Biochemist: The target is a SnoaL-like domain-containing protein from Actinomycetes.

Target sequence: MSTQLTQERVLAAYEALGSGDPAVIGQYWDADMTWLAAGDGRVSGVHKGIDGFLGFMKTMGEVTGGSLAMERTGLLVGEDLAVVLTHNTAHRADDPSTTLSIDEVHYLRWRDGKIVEGKGAMFGDGTGEFSRFVG

Starting minibinder: MSKKELAKELMKEIIKRMRKSGNFSPFAIYEAVNQLRKKGFFSEEELIEAAEDALEDYEKEEEQ

Structure prediction before any mutation:
């Protein structure tokens, strides 16, 4: 595949993830990809494979009662690394007065047209806030 | 874009958010550099240079 990584491809990968369809997701996310979730809470650490990553996302959906909102505020594309900047807001399903409002950076390493490694980073006290929010 | 330009644009966006939130300081920049270098995609030297270039650009924008 003669490919320069593009903004369109990165956006399509996020759309595929949102579909929930493993066949569609697998076109952009390598089956053995890893995701490093920031912090030191119960979801923090390395989630292995597409199934592990989807499990992490399912847990976040349960914690937030579906309130997690992601605004993509920047998209930077290099040769084999994409950097996506977001502002994420949420509240706890079990205590809506407990809220999250953080800036994140997603590092996405690409190989052979698919994401093989993702890492989240947060700045200021964002990692601590995320860890406390999730518990 | 090149790796150097990617690092510069990343630091520009981070500094922009620091200014918007009122958390802009030398400590915040060093913390961001440290968190980013730990992920292994950029070296400390690349990120410091990127931050310096980004601050130069902000100085030019403020003069306009």
């Amino acid at each position: 595949m003669s490919t320069q990584l593009t903004q369109e491809r990165v956006l399509a990968a996020y759309e595929a993830l949102g579909s929930g369809d493993p066949a569609v997701i697998g076109q952009y996310w390598d089956a053995d990809m890893t995701w490093l979730a920031a912090g030191d809470g119960r979801v923090s650490g390395v989630h292995k494979g597409i199934d592990g990553f989807l499990g992490f996302m399912k847990t976040m959906g349960e914690v937030t009662g579906g309130s997690l909102a992601m605004e993509r505020t920047g998209l930077l594309v290099g040769e084999d690394l994409a950097v996506v900047l977001t502002h994420n807001t949420a509240h706890r399903a079990d205590d809506p007065s407990t809220t999250l409002s953080i800036d994140e950076v997603h590092y996405l390493r690409w190989r052979d047209g698919k994401i093989v490694e993702g890492k989240g980073a947060m700045f200021g006290d964002g990692t601590g806030e995320f860890s406390r929010f999730v518990g | 874009m090149s790796k150097k330009e990617l690092a510069k644009e990343l630091m520009k966006e981070i500094i922009k958010r620091m200014r918007k939130s009122g958390n802009f300081s030398p400590f915040a920049i060093y913390e961001a550099v440290n968190q980013l270098r730990k992920k292994g995609f950029f070296s400390e030297e690349e990120l410091i240079e990127a931050a310096e270039d980004a601050l130069e650009d902000y100085e030019k924008e403020e003069e306009q």

Structural biologist: All the structures and binding changes here are computed predictions, not experimental observations.

Biochemist: Would ordering the binder mutant E31K give me a better binder than I have now?

Structural biologist: Yes, a better one is predicted. Glu31, in the binder's second helix, has no steady target contact, whereas lysine forms a salt bridge with the target's Asp125. Reversing the charge probably suits that acidic neighbor. We keep E31K.

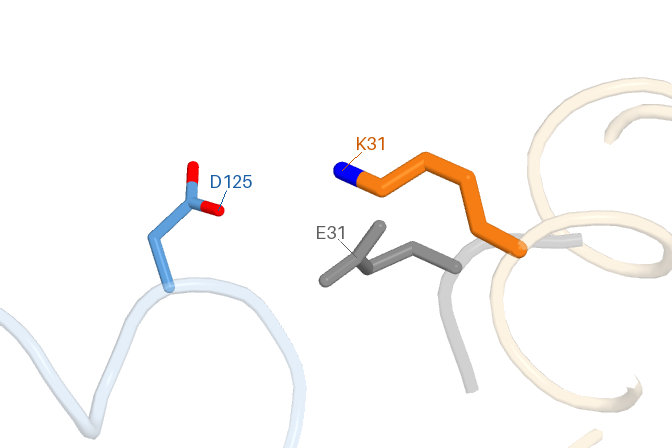
E31K beside the target's Asp125, with the old side chain gray, the new one orange and target residues blue. In every panel, a dashed line is a polar contact in that particular model; the text counts only contacts that most of the models share.

Biochemist: Does adding M1I/R17E/K31R/Q35N help or hurt?

Structural biologist: It hurts badly in the prediction, with no reliable bound arrangement. The binder's Arg17, which hydrogen-bonds to the target's Thr73 and touches Phe123, becomes negative near the target's Asp103. Repulsion is plausible, but the mutations can't be judged separately.

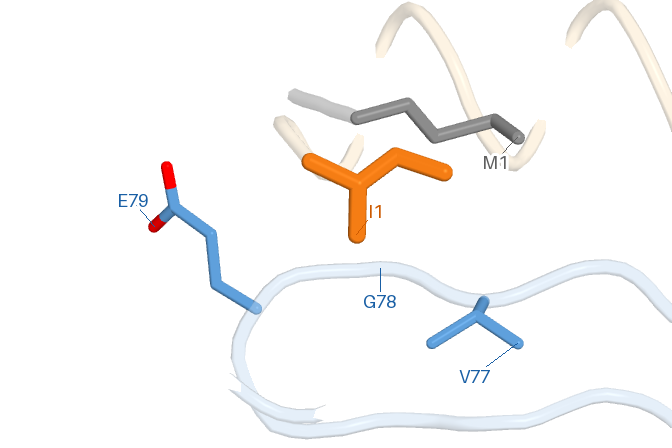
M1I, overlaid on the earlier pose, near the target's Val77, Gly78 and Glu79.

Biochemist: Is E9N/E13L/Q35D harmful or helpful?

Structural biologist: Helpful, the prediction suggests. In the binder's first helix, Asn9 keeps glutamate's contact with the target's Leu76, while Leu13 touches both Leu76 and Leu85, where glutamate reaches only Leu85. A nonpolar side chain should suit those leucines. The binder's Asp35 now grazes the target's Met122 and Phe123, and the pose shifts, so credit is uncertain. All three mutations stay.

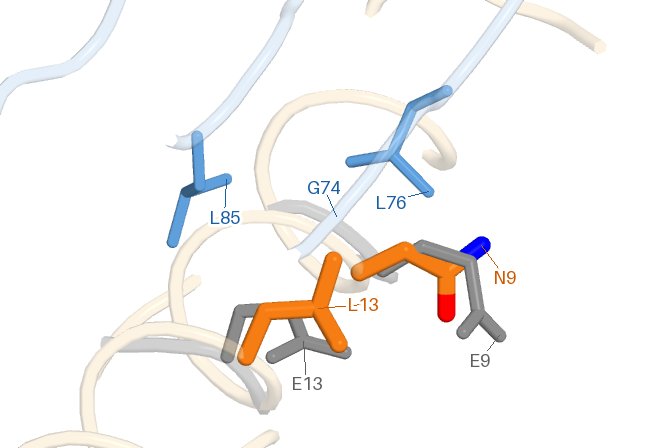
E13L and E9N with the target's Gly74, Leu76 and Leu85.

Biochemist: Is binding preserved, improved or reduced following L6Q/R17K?

Structural biologist: Greatly reduced, by prediction, and no convincing complex emerges. In the best design so far, Leu6 lies against the target's Leu76, Val77, Gly78 and Leu81, a greasy site for polar glutamine. The binder's Arg17 now hydrogen-bonds to the target's His87 and pairs with Asp103, and lysine may not manage both.

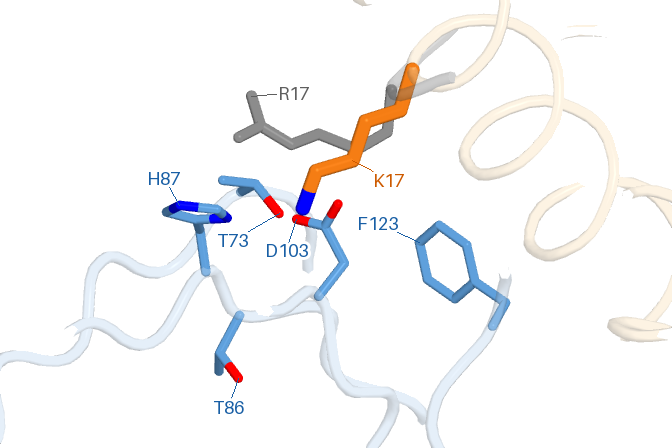
R17K, overlaid on the earlier pose, near the target's Thr73, His87, Asp103 and Phe123.

Biochemist: Would M1I/G40E give me a better binder?

Structural biologist: No, the expectation is a worse one. Either residue at binder position 1 only skims the target's Val77 to Glu79, and Glu40 retains glycine's backbone hydrogen bond to the target's Lys119. The contacts don't explain the loss, though that binder loop may prefer glycine's flexibility.

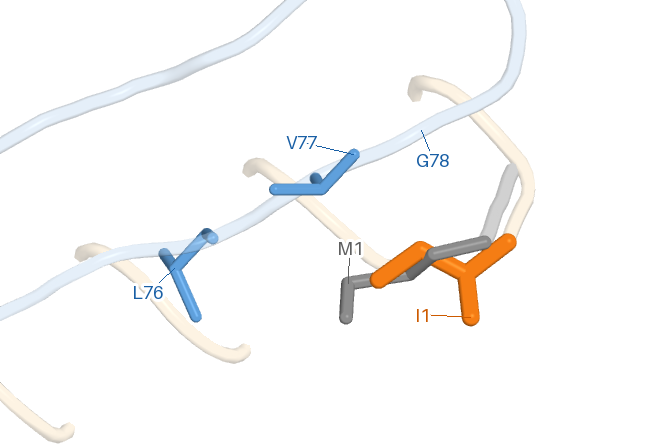
M1I beside the target's Leu76, Val77 and Gly78.

Biochemist: Does R37H/F41M help or hurt?

Structural biologist: It is predicted to help. Neither arginine nor histidine at binder position 37 steadily touches the target. In the loop after the second helix, Met41 keeps phenylalanine's contacts with the target's Val105, Tyr107, Lys119, Gly120 and Ala121, losing His106. Flexible methionine may fit these strands more comfortably, although neither mutation appears alone. Both are carried forward.

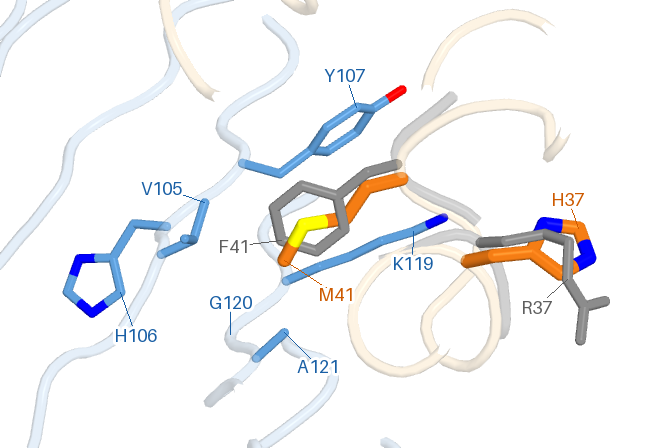
F41M and R37H, with the target's Val105 to Tyr107 and Lys119 to Ala121.

Biochemist: Is L13Y/A32E/D35F/K39F harmful or helpful?

Structural biologist: Harmful, going by the prediction. The binder's Tyr13 trades the target's Gly74 and Leu76 for Leu85, and Glu32 exchanges contact with Phe123 for a hydrogen bond to the Gly124 backbone. The binder's Phe35 touches more nonpolar surface but loses aspartate's bond to that backbone, while Phe39 loses lysine's bonds to the target's Ala37 and Gly39. The added aromatic bulk apparently fails to repay what is lost.

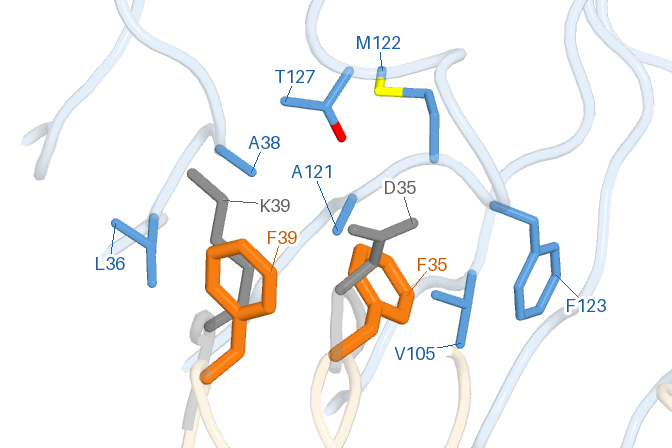
K39F and D35F near the target's Ala38, Val105, Ala121, Met122 and Phe123.

Biochemist: Is binding preserved, improved or reduced with L6I/L10F/L13Y/R17K?

Structural biologist: Sharply reduced, as modelled. Along the binder's first helix, Ile6 gains the target's Val83 but leaves Val77 and Gly78, Phe10 leaves Val83 for Leu85 and Phe123, and Tyr13 moves toward Thr73 and Leu85. The binder's Lys17 keeps the salt bridge to the target's Asp103 but loses the His87 hydrogen bond. Several other binder residues let go of the target's Phe123, so perhaps the larger rings disturb the fit.

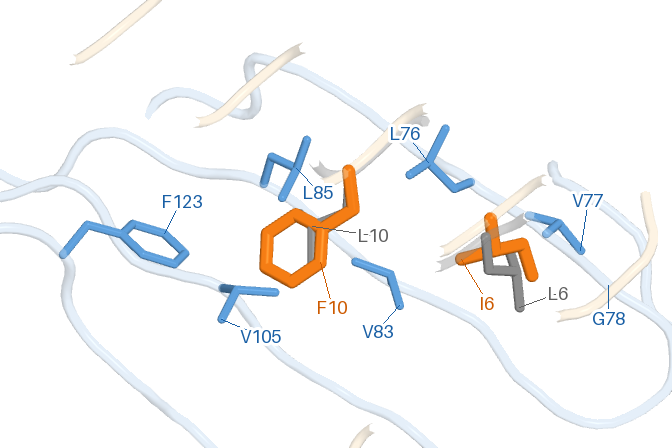
L6I and L10F with the target's Leu76, Val83, Leu85, Val105 and Phe123.

Biochemist: Would ordering L6I alone give me a better binder?

Structural biologist: No, an equivalent one is predicted. Isoleucine keeps the target's Leu76 and Leu81 and exchanges Val77 and Gly78 for Val83. That patch seems to accept either branched nonpolar residue, so the previous loss probably comes from the accompanying mutations. The best design so far retains Leu6.

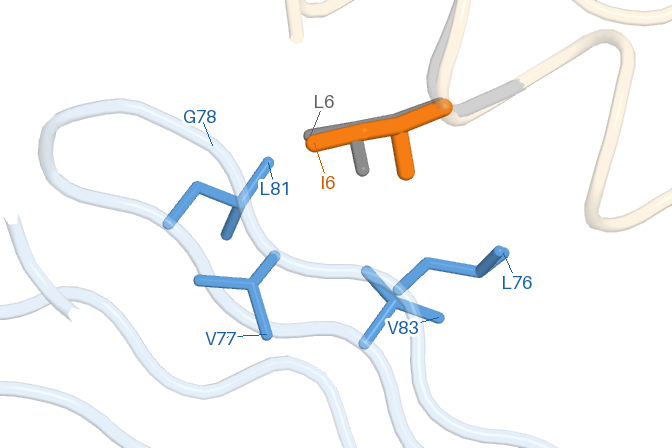
L6I among the target's Leu76, Val77, Gly78, Leu81 and Val83.

Biochemist: Does M1N/L6W/R17H help or hurt?

Structural biologist: It is expected to hurt severely, and the binder finds no dependable placement. Its Met1 makes only glancing contact, so I suspect the other positions. Tryptophan may be too large for the site around the target's Leu76 and Leu81, and a short, mostly neutral histidine is unlikely to replace arginine's salt bridge to Asp103.

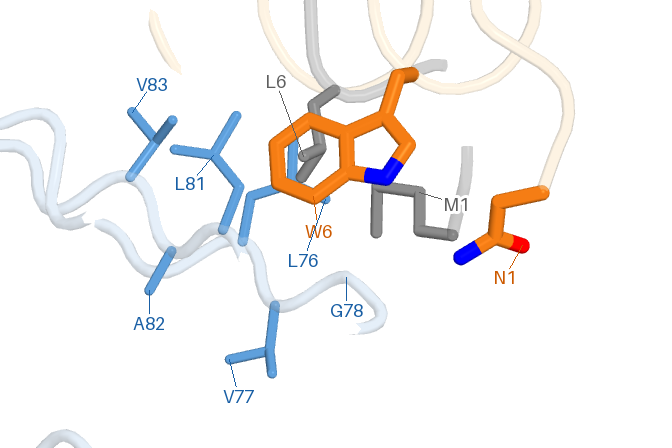
L6W and M1N near the target's Leu76, Val77, Gly78, Leu81 and Val83.

Biochemist: Is M41G harmful or helpful?

Structural biologist: Very harmful, the prediction indicates. Methionine rests against the target's Val105, Tyr107 and Lys119 to Ala121, while glycine keeps no steady contact. Because this is a single mutation, it is good evidence that the binder needs a side chain filling this site.

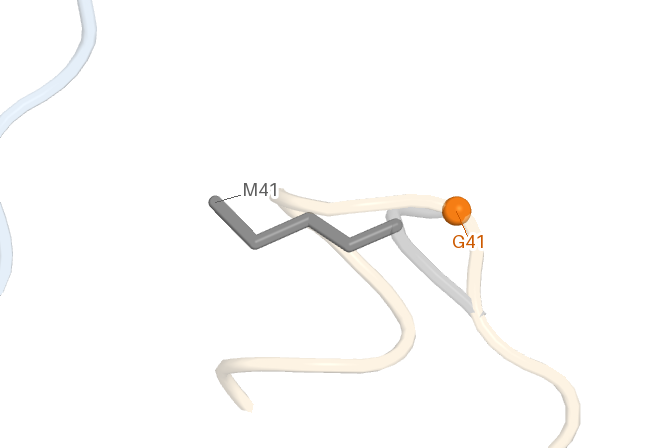
M41G, with the old binder overlaid on the new pose and no target residue near enough to draw.

Biochemist: Is binding preserved, improved or reduced following L6E/L13G/D35E/L36F?

Structural biologist: Heavily reduced in the prediction, with no credible docking. In the binder, Glu6 brings charge to the target's Leu76 patch, and Gly13 removes a side chain from that patch while probably weakening the helix. The binder's Asp35, bonded to the target's Gly124, and Leu36, against Val105, both grow. Any of these could contribute.

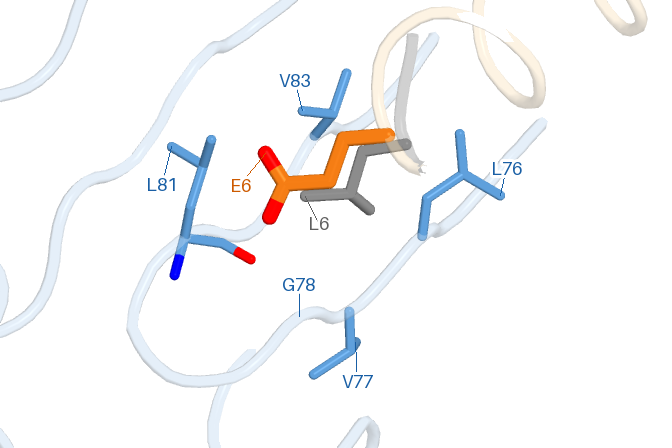
L6E, overlaid on the earlier pose, near the target's Leu76, Leu81 and Val83.

Biochemist: Would L13F/K31P give me a better binder?

Structural biologist: No, a far worse one is predicted. The binder's Phe13 keeps the target's Gly74 and Leu76 and adds Leu85. Its Lys31, which by now hydrogen-bonds to the target's Gly124 backbone, becomes a proline with no steady contact, and its Asp35 loses Phe123 and Gly124. Proline may distort the second helix, though phenylalanine isn't cleared.

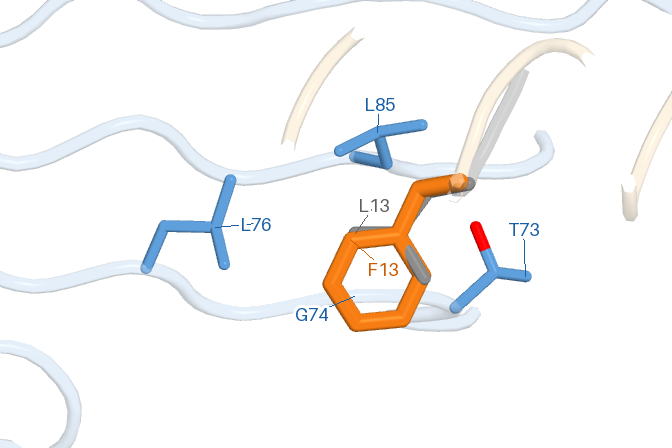
L13F with the target's Thr73, Gly74, Leu76 and Leu85.

Biochemist: Does L6I/N34D/I48K/E56K help or hurt?

Structural biologist: It helps, according to the prediction. The binder's Ile6 again meets the target's Leu76, Leu81 and Val83, and its Arg17 gains further contact with Asp103. Binder positions 34, 48 and 56 make no steady target contact before or after. Since L6I alone is about neutral, those mutations probably matter indirectly, in a way the contacts don't reveal. All four stay.

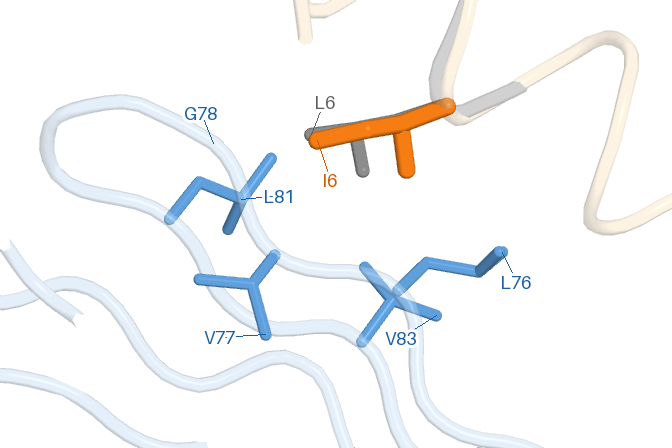
L6I beside the target's Leu76, Val77, Gly78, Leu81 and Val83.

Biochemist: Is N9L/L13P/R17K/G40D harmful or helpful?

Structural biologist: Strongly harmful, as computed. The binder's Leu9 still touches the target's Leu76, and Asp40 keeps the backbone bond to Lys119. But its Pro13 trades the target's Gly74 and Leu76 for Leu85 and may kink the first helix. The binder's Lys17 retains the bridge to the target's Asp103 while losing His87 and Leu85, suggesting again that charge is only part of arginine's role.

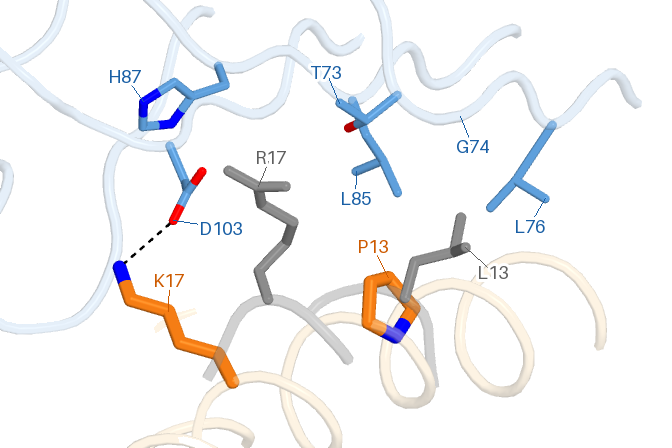
R17K and L13P with the target's Gly74, Leu76, Leu85, His87 and Asp103.

Biochemist: Is binding preserved, improved or reduced with K3A/M41V/F42W?

Structural biologist: Much reduced, the prediction says. The binder's Ala3 loses lysine's contact with the target's Leu81. Its Val41 reaches only the target's Tyr107, and Trp42 settles against Val83, which phenylalanine merely brushes. The binder's backbone bond from Gly40 to the target's Lys119 also disappears. As with glycine, position 41 probably has too little reach.

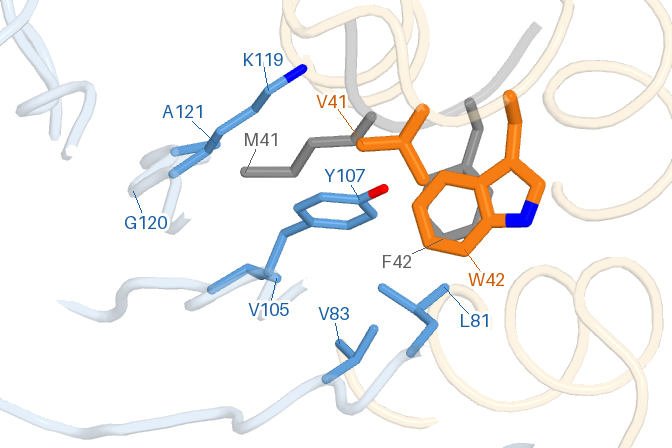
M41V and F42W near the target's Val83, Val105, Tyr107 and Lys119 to Ala121.

Biochemist: Would ordering N23K/K39A/A50G give me a better binder?

Structural biologist: Yes, the prediction favors it. Asn23, in a binder loop, has no steady target contact, whereas lysine forms a salt bridge with the target's Asp125. The binder's Ala39 gives up lysine's backbone bond to the target's Lys119 and only grazes Ala121 and its surroundings. Binder position 50 has no steady contact either way. The new charge pair is a plausible cause, but it isn't isolated. We keep all three.

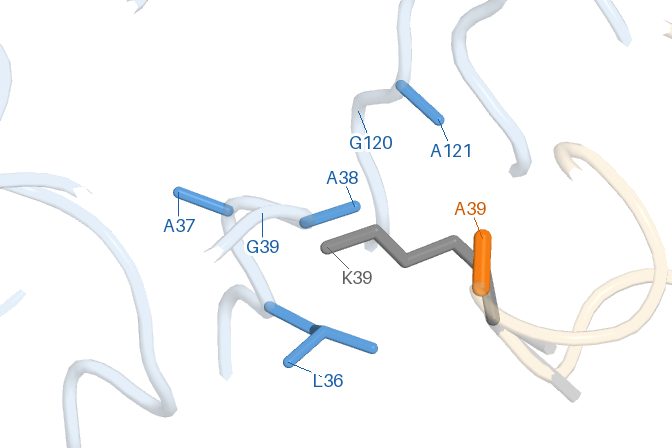
K39A near the target's Leu36 to Gly39, Gly120 and Ala121.

Biochemist: Which design is best overall?

Structural biologist: That last mutant, which is predicted to bind far better than the starting design and has a confidently modelled interface.

Its sequence: MSKKEIAKNLMKLIIKRMRKSGKFSPFAIYKAVDDLHKAGMFSEEELKEGAEDALKDYEKEEEQ

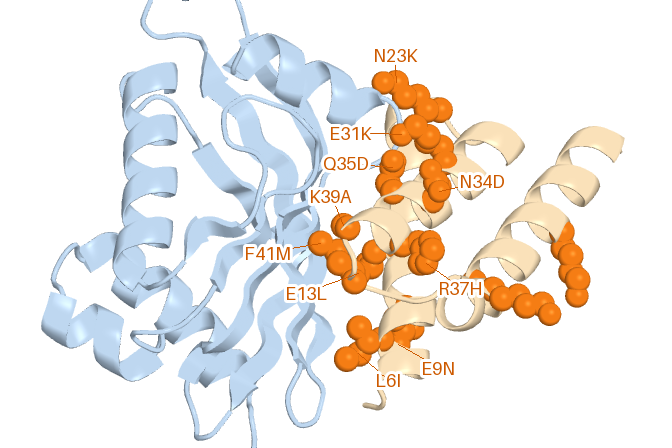
The final complex, with the target pale blue, the binder pale orange and side chains that differ from the start as orange spheres.

Biochemist: What does this target want from a binder?

Structural biologist: The predictions favor medium-sized nonpolar side chains across its strands. The binder's Ile6, Leu10 and Leu13 cover the target's Leu76, Leu81, Val83 and Val105, with leucine serving about equally at position 6. The binder's Ile14 meets the target's Phe123, and its Leu36 meets Val105. Position 41 needs reach, with methionine spanning the target's Val105, Tyr107 and Lys119 to Ala121.

Around that core, they favor binder Arg17 for the target's His87 and Asp103, and a lysine for Asp125, supplied first from position 31 and finally from 23. The binder's Asp35 and Gly40 hydrogen-bond to the target's Gly124 and Lys119 backbones.

The clearest thing to avoid is removing the side chain at binder position 41. The predictions also disfavor replacing Arg17 or Gly40, polar or very bulky residues at 6, aromatics or glycine at 13, and proline in either contacting helix, though those warnings rest on mutants carrying several changes.